Biochemist: The target is the cytochrome C biogenesis protein from Burkholderiales, possibly one domain of it: MTTTVDSAGDADRLAALMVERCLAACVQVQQITAHYRWQAALHRDVEWRLTCKTAMDRVDALLAALAEEHPYDLPQLLVQTARAELRYAQWVNEQTRPPAQSLAGTRASKAASGSSGRPNR

The starting nanobody, numbered sequentially along the chain, is: EVQLVESGGGLVQAGGSLRLSCAASGFTGSIDQAYWYRQAPGKEREWVAAIDDDGDTVYADSVKGRFTISRDNSKNTVYLQMNSLKPEDTAVYYCNVLFDDGDDLEDNYWGQGTQVTVSS

A model of the two together, with the target as the first chain:
Amino acid sequence: MTTTVDSAGDADRLAALMVERCLAACVQVQQITAHYRWQAALHRDVEWRLTCKTAMDRVDALLAALAEEHPYDLPQLLVQTARAELRYAQWVNEQTRPPAQSLAGTRASKAASGSSGRPNR
Amino acid sequence: EVQLVESGGGLVQAGGSLRLSCAASGFTGSIDQAYWYRQAPGKEREWVAAIDDDGDTVYADSVKGRFTISRDNSKNTVYLQMNSLKPEDTAVYYCNVLFDDGDDLEDNYWGQGTQVTVSS
């Protein structure tokens, strides 16, 4: 899932929000240059592209959330299906289950889980 | 026209077994990856298991050791063997298949679902 915004601040806000809501497992942010025609004129703008990694059953929820929270009237919302290595696909599926209703705050993270501290991307 | 048909659902007593099938037709390529999902009434859809083209498998913790995903490439069919069934396994089960049709685009398809009901 790919979208673009016109500020680094909006890019960071949307990226954090999609991960916090379990709508994407990972959101990658890139600065890009866009050339386009609008209202019979040619434009060149700097934008930020968000690439959201999500499960197939979460795509509609992700699209709806981005449409609501996006600062543009007509945002880019592009969906692509990709083959993923199975362990990465498993991680994406696990990270994109709708939030449990009992989780009101942050859970305590513990190093005893054996995590190396490197998240998948 | 690609079609996925799930079958093998039904009513079974707790502790019993069922084997679900997802048969693909209407295409000339092969199954690349296949997934099983399930959705209980009033609950969100839940990922269950996946298998790739090399036969490697992954499972959700809730079904690990009880369910086995497998495939028969000669029939373009994916299976879910469900053993030691519990009432909480009651759901509509969906297959989701990523095809490699040989033209560099992989397409992803959903079946219509098959009901599994586990009585206590």

Structural biologist: Every structure and outcome here is a computed prediction, not a measurement.

Biochemist: What does D to W at position 52 of the binder do?

Structural biologist: D52, in CDR2, lies against the target's L86. The variant ranks far worse than the starting sequence, which remains the working design. No reliable binding pose emerges, perhaps because an indole needs much more room than aspartate.

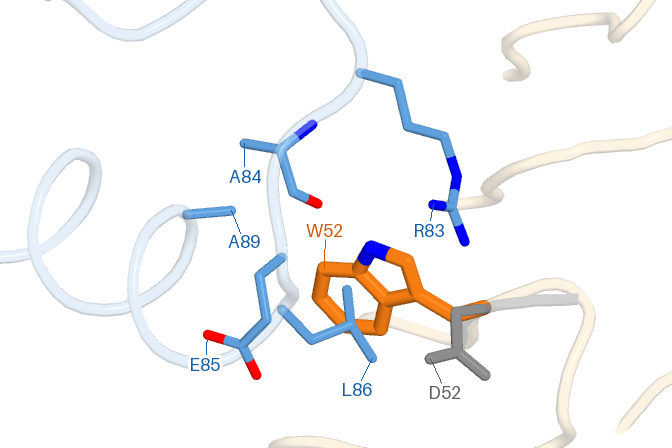
D to W at binder position 52, overlaid on the earlier pose near target R83 to L86 and A89, with the old side chain gray, the new one orange and target residues blue. The close-ups each come from a single predicted structure, whose polar contacts are dashed; the text goes by what most predictions agree on, which may be fewer bonds.

Biochemist: How about D to F at position 56 with E to Q at position 106?

Structural biologist: The binder's D56, in CDR2, grazes target L86, and its E106, in CDR3, grazes R83. The ranking is essentially unchanged, so neither edit is kept. F56 rests on L86 and R87, while Q106 has no lasting contact. The binder gains packing on target M56 but loses a hydrogen bond to N93, so gains and losses may cancel.

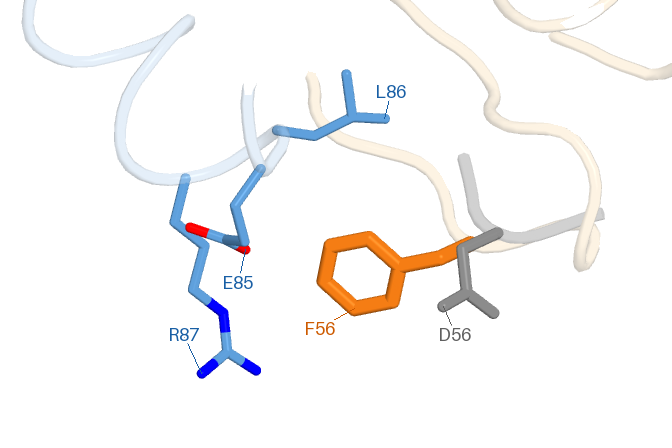
D to F at binder position 56, beside target E85, L86 and R87.

Biochemist: And V to L at position 58?

Structural biologist: V58, in CDR2, sits against L86 and Q90 on a target helix. The edit is predicted to destabilize the complex severely and is dropped. The binder cannot be placed with confidence, which suggests that this spot suits valine's compact shape better than a longer hydrophobic chain.

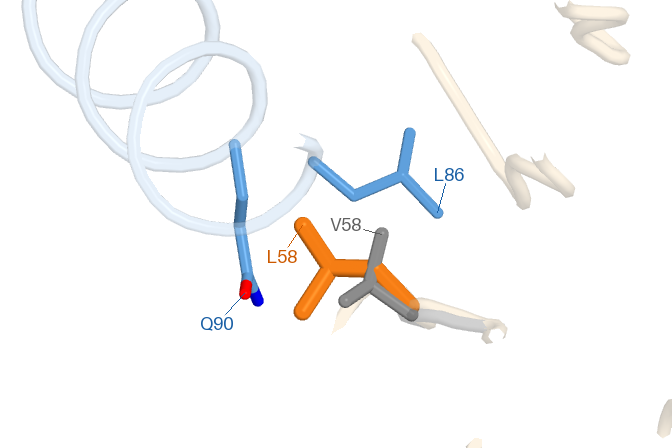
V to L at binder position 58, overlaid on the earlier pose beside target L86 and Q90.

Biochemist: What about Y to F at position 35 plus D to L at position 52?

Structural biologist: Y35, in CDR1, brushes target L86, A89 and N93, and D52 contacts L86. The calculation strongly disfavors the pair, so both are discarded. There is no dependable pose to inspect, and the loss of the hydroxyl cannot be separated from the loss of the carboxylate.

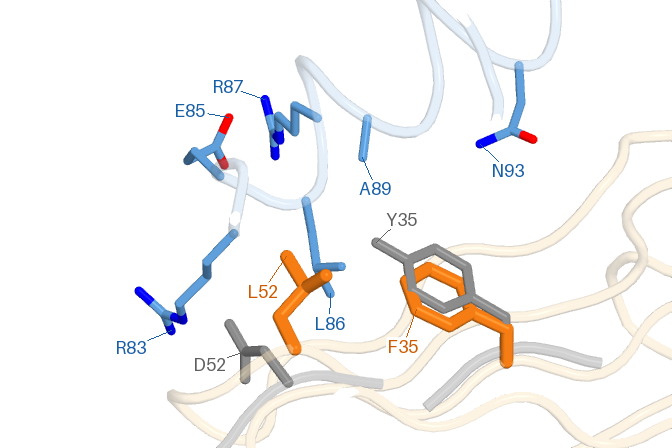
Y to F at binder position 35 and D to L at 52, overlaid on the earlier pose near target R83, E85 to R87, A89 and N93.

Biochemist: Suppose we take D to E at position 52.

Structural biologist: That keeps the charge beside target L86 and adds one methylene. It is computed to be very unfavorable, and D52 stays. The pose is again uncertain. Charge alone is evidently insufficient, so aspartate's short reach may matter.

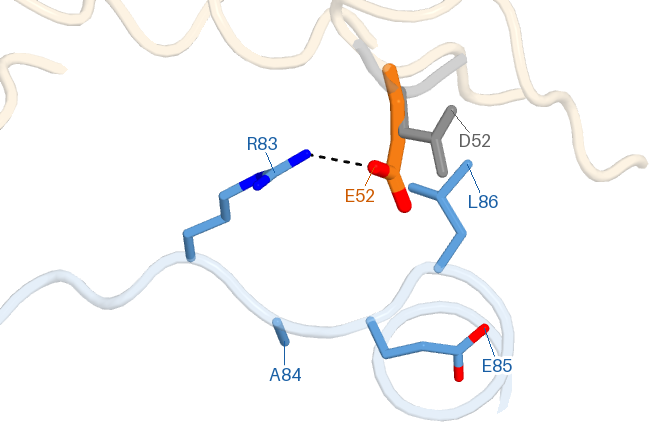
D to E at binder position 52, near target R83 to L86.

Biochemist: What happens with L to V at position 98?

Structural biologist: L98, in CDR3, leans on the target's R83. This variant ranks better and becomes the working design. V98 contacts target T81 instead. The binder's E106 also settles against T81, its N108 forms a hydrogen bond to T81, and its N96 meets target M56. The shorter side chain probably lets CDR3 seat more closely.

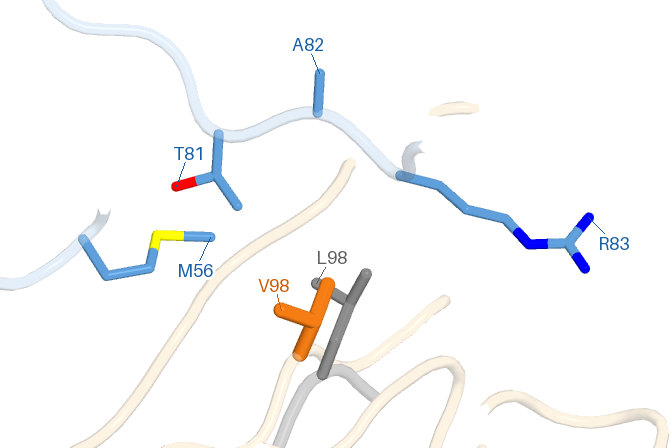
L to V at binder position 98, with target M56 and T81 to R83.

Biochemist: With V98 in place, what does A to F at position 50 do?

Structural biologist: A50, in CDR2, only just reaches target L86. The variant is heavily disfavored by the calculation and is set aside. No convincing pose results. The ring may be hard to accommodate in this particular design, but there are no contacts to confirm that.

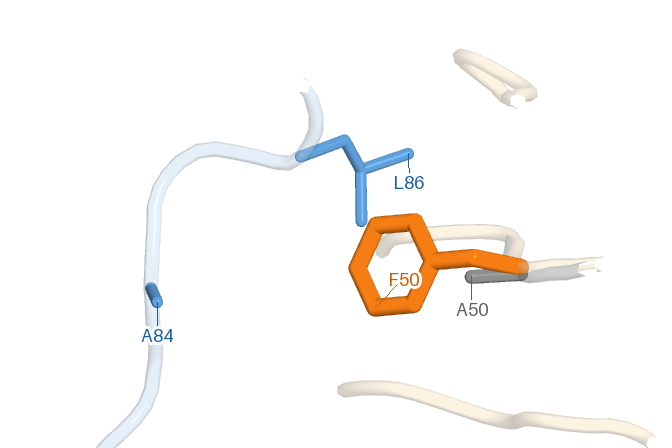
A to F at binder position 50, overlaid on the earlier pose near target A84 and L86.

Biochemist: And V to L at position 58 together with N to G at position 96?

Structural biologist: V58 contacts target L86 and Q90, and N96, in CDR3, contacts target M56. The ranking falls sharply, so neither edit carries forward. The placement is unreliable, as it was with L58 alone, so this says little about glycine.

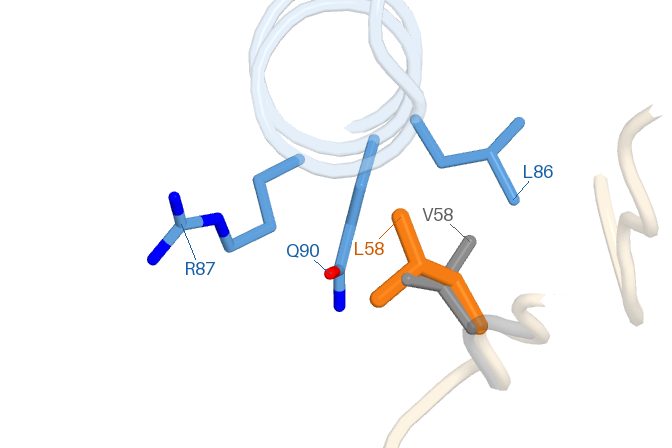
V to L at binder position 58, overlaid on the earlier pose beside target L86, R87 and Q90.

Biochemist: What about V to A at position 58 with N to I at position 108?

Structural biologist: V58 covers target L86 and Q90, while N108, in CDR3, touches target M56 and T81 and hydrogen-bonds to the latter. Together the edits are predicted to destabilize the complex greatly, and both are dropped. No trustworthy pose remains. Alanine offers less packing surface and isoleucine's side chain cannot hydrogen-bond, so either could be responsible.

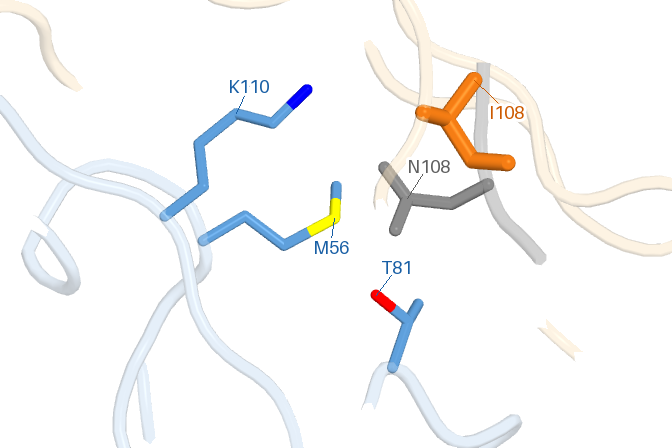
N to I at binder position 108, with target M56, T81 and K110.

Biochemist: How does D to I at position 52 fare?

Structural biologist: D52 still rests on target L86. Isoleucine ranks much worse, without a well-defined pose, and is not kept. A neighboring leucine might seem to invite a hydrophobic partner, yet aromatic, aliphatic and longer acidic replacements are all disfavored. Aspartate may help shape CDR2, though its contacts don't reveal the cause.

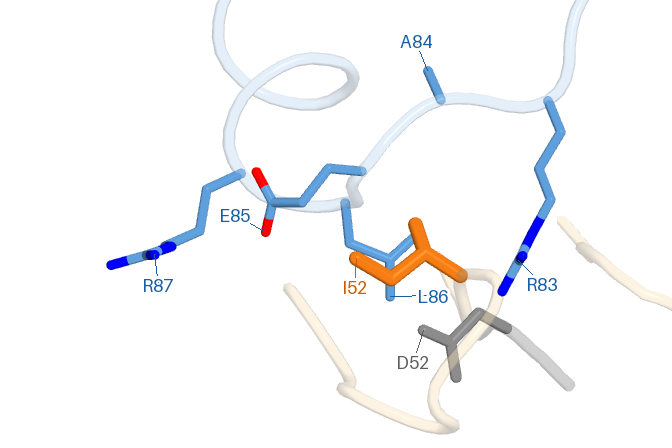
D to I at binder position 52, overlaid on the earlier pose near target R83 to R87.

Biochemist: What about D to V at position 101 and E to Y at position 106?

Structural biologist: Both are in CDR3, where D101 has no persistent target contact and E106 touches T81. The pair is predicted to stabilize the complex and joins V98 in the working design. V101 stays clear of the target, while Y106 spans T81 and R83. An aromatic ring is a plausible partner for arginine, but the edits also remove two negative charges, and neither can take sole credit.

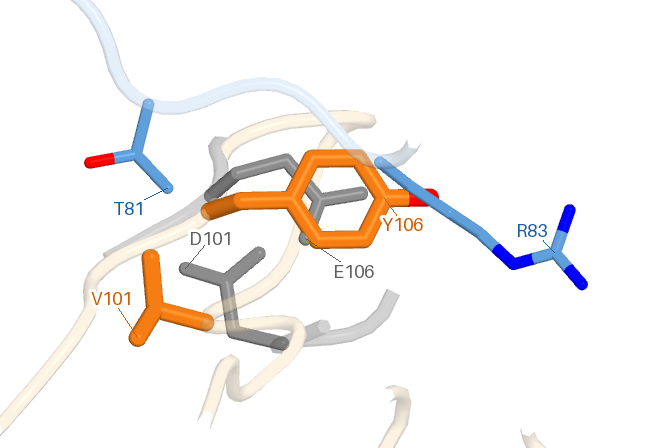
E to Y at binder position 106 and D to V at 101, with target T81 and R83.

Biochemist: And N to L at position 96?

Structural biologist: N96 lies against the target's M56. The edit is computed to be unfavorable, so asparagine stays. L96 keeps that contact, and the binder's Y35 and V98 now reach the methionine too. The contacts don't explain the decline, and extra hydrophobic packing is no guarantee of a better rank.

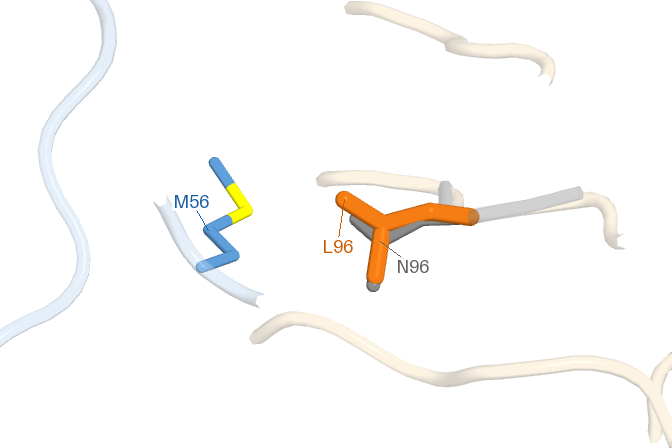
N to L at binder position 96 beside target M56, with the old binder overlaid on the new pose.

Biochemist: What does A to F at position 50 do in the current working design?

Structural biologist: A50 still makes only glancing contact with target L86. Here the calculation favors the edit, and F50 is carried forward. The ring lies on L86 and A89, a nonpolar patch that suits it. The binder's Y35 shifts from A89 to target M56, Y37 joins it there, and Q33 packs against A84, while D32 loses packing on R83. The same edit was strongly disfavored before V101 and Y106, so its predicted benefit seems to depend on CDR3.

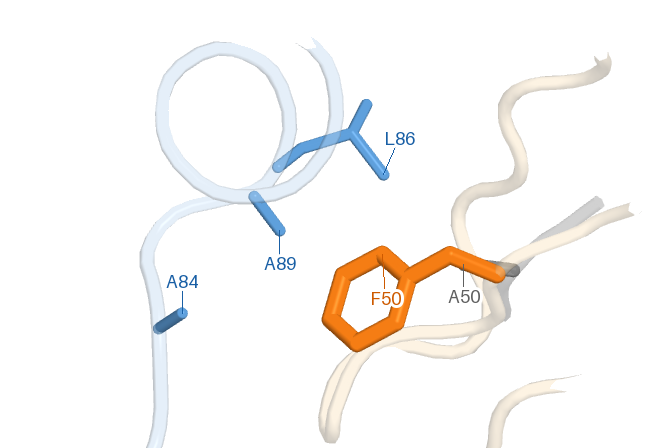
A to F at binder position 50, with target A84, L86 and A89.

Biochemist: How about F to R at position 50 with Y to N at position 106?

Structural biologist: F50 covers target L86 and A89, and Y106 covers T81 and R83. The variant ranks far lower, so both rings stay. It yields no credible pose. Putting a charge on a nonpolar patch could be costly, as could shrinking the contact at 106, but the effects aren't separable.

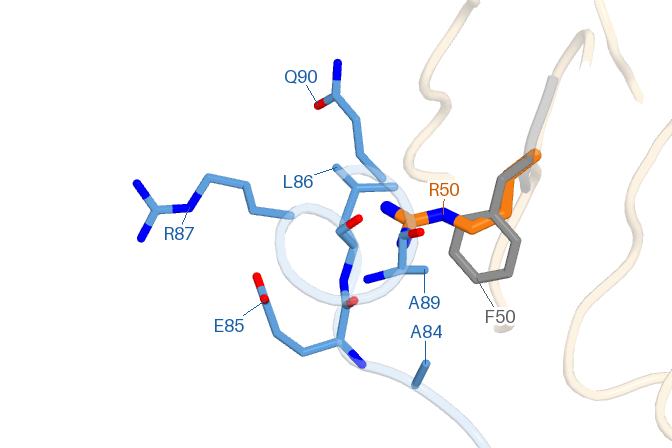
F to R at binder position 50, overlaid on the earlier pose near target A84 to R87, A89 and Q90.

Biochemist: And D to Q at position 53 plus D to S at position 107?

Structural biologist: D53, in CDR2, packs and forms a salt bridge with target R83, while D107, in CDR3, skims T81. The calculation is about neutral, and the working design stands. Q53 keeps the packing without the bridge, S107 still skims T81, and the binder's Y106 adds contact with A82. That bridge looks dispensable here, perhaps because the binder's D32 also pairs with R83.

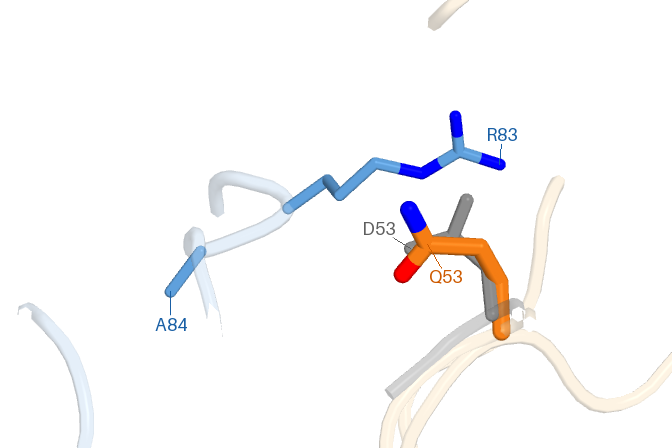
D to Q at binder position 53, beside target R83 and A84.

Biochemist: What happens with N to E at position 96?

Structural biologist: N96 is the neutral amide touching target M56. Glutamate is computed to be highly unfavorable and is not adopted. E96 still reaches the methionine, but the binder's Y35 and Y37 lose contact with it. A charge probably disturbs this cluster, and since leucine also ranks worse, asparagine's particular shape and polarity may matter.

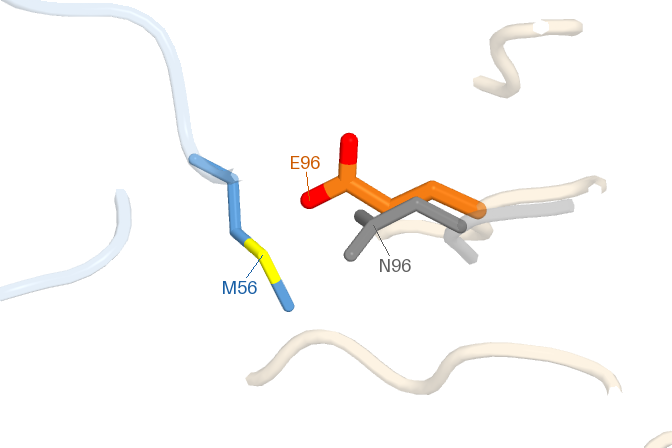
N to E at binder position 96, beside target M56.

Biochemist: What about F to W at position 50 with Y to F at position 106?

Structural biologist: F50 sits on target L86 and A89, and Y106 on T81 and R83. The pair is predicted to destabilize the complex substantially, and neither edit is retained. With no reliable pose, the cause could be the larger indole, the missing hydroxyl or both. Simply keeping both positions aromatic isn't enough.

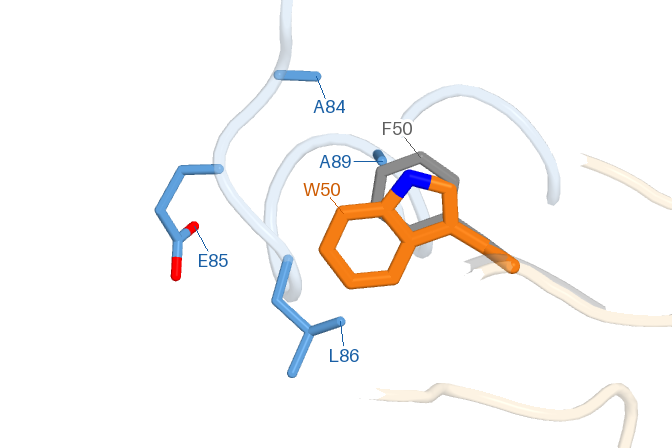
F to W at binder position 50, overlaid on the earlier pose near target A84 to L86 and A89.

Biochemist: Which design is best overall?

Structural biologist: The one carrying F50, V98, V101 and Y106. It ranks far better than the start and has a confidently predicted interface. Its sequence is: EVQLVESGGGLVQAGGSLRLSCAASGFTGSIDQAYWYRQAPGKEREWVAFIDDDGDTVYADSVKGRFTISRDNSKNTVYLQMNSLKPEDTAVYYCNVVFDVGDDLYDNYWGQGTQVTVSS

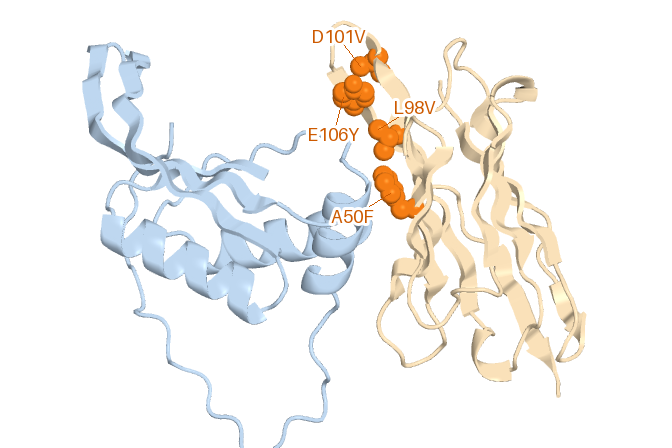
The whole final complex, with the target pale blue, the binder pale orange and side chains that differ from the start as orange spheres.

Biochemist: So what does this target want from a binder?

Structural biologist: Along the target's helix at L86, A89 and Q90, the predictions favor closely fitted side chains: valine at binder position 58, aspartate at 52 and, with the edited CDR3, phenylalanine at 50. At the target's T81 to A84 loop, they favor a compact valine at 98 and tyrosine at 106, the latter introduced alongside V101. The binder's N108 and Q33 supply hydrogen bonds there, and D32 and D53 pair with R83, though the D53 bridge appears optional.

Around target M56, they favor neutral N96 amid the binder's Y35, Y37 and W110. The framework completes the modelled interface, with Y37 hydrogen-bonding to target N93, R45 hydrogen-bonding through its backbone to R97, and W47 lying against Q90, N93 and R97.

The predictions argue against larger or hydrophobic replacements at 52, leucine at 58, and leucine or especially glutamate at 96. They also disfavor both paired replacements of F50 and Y106.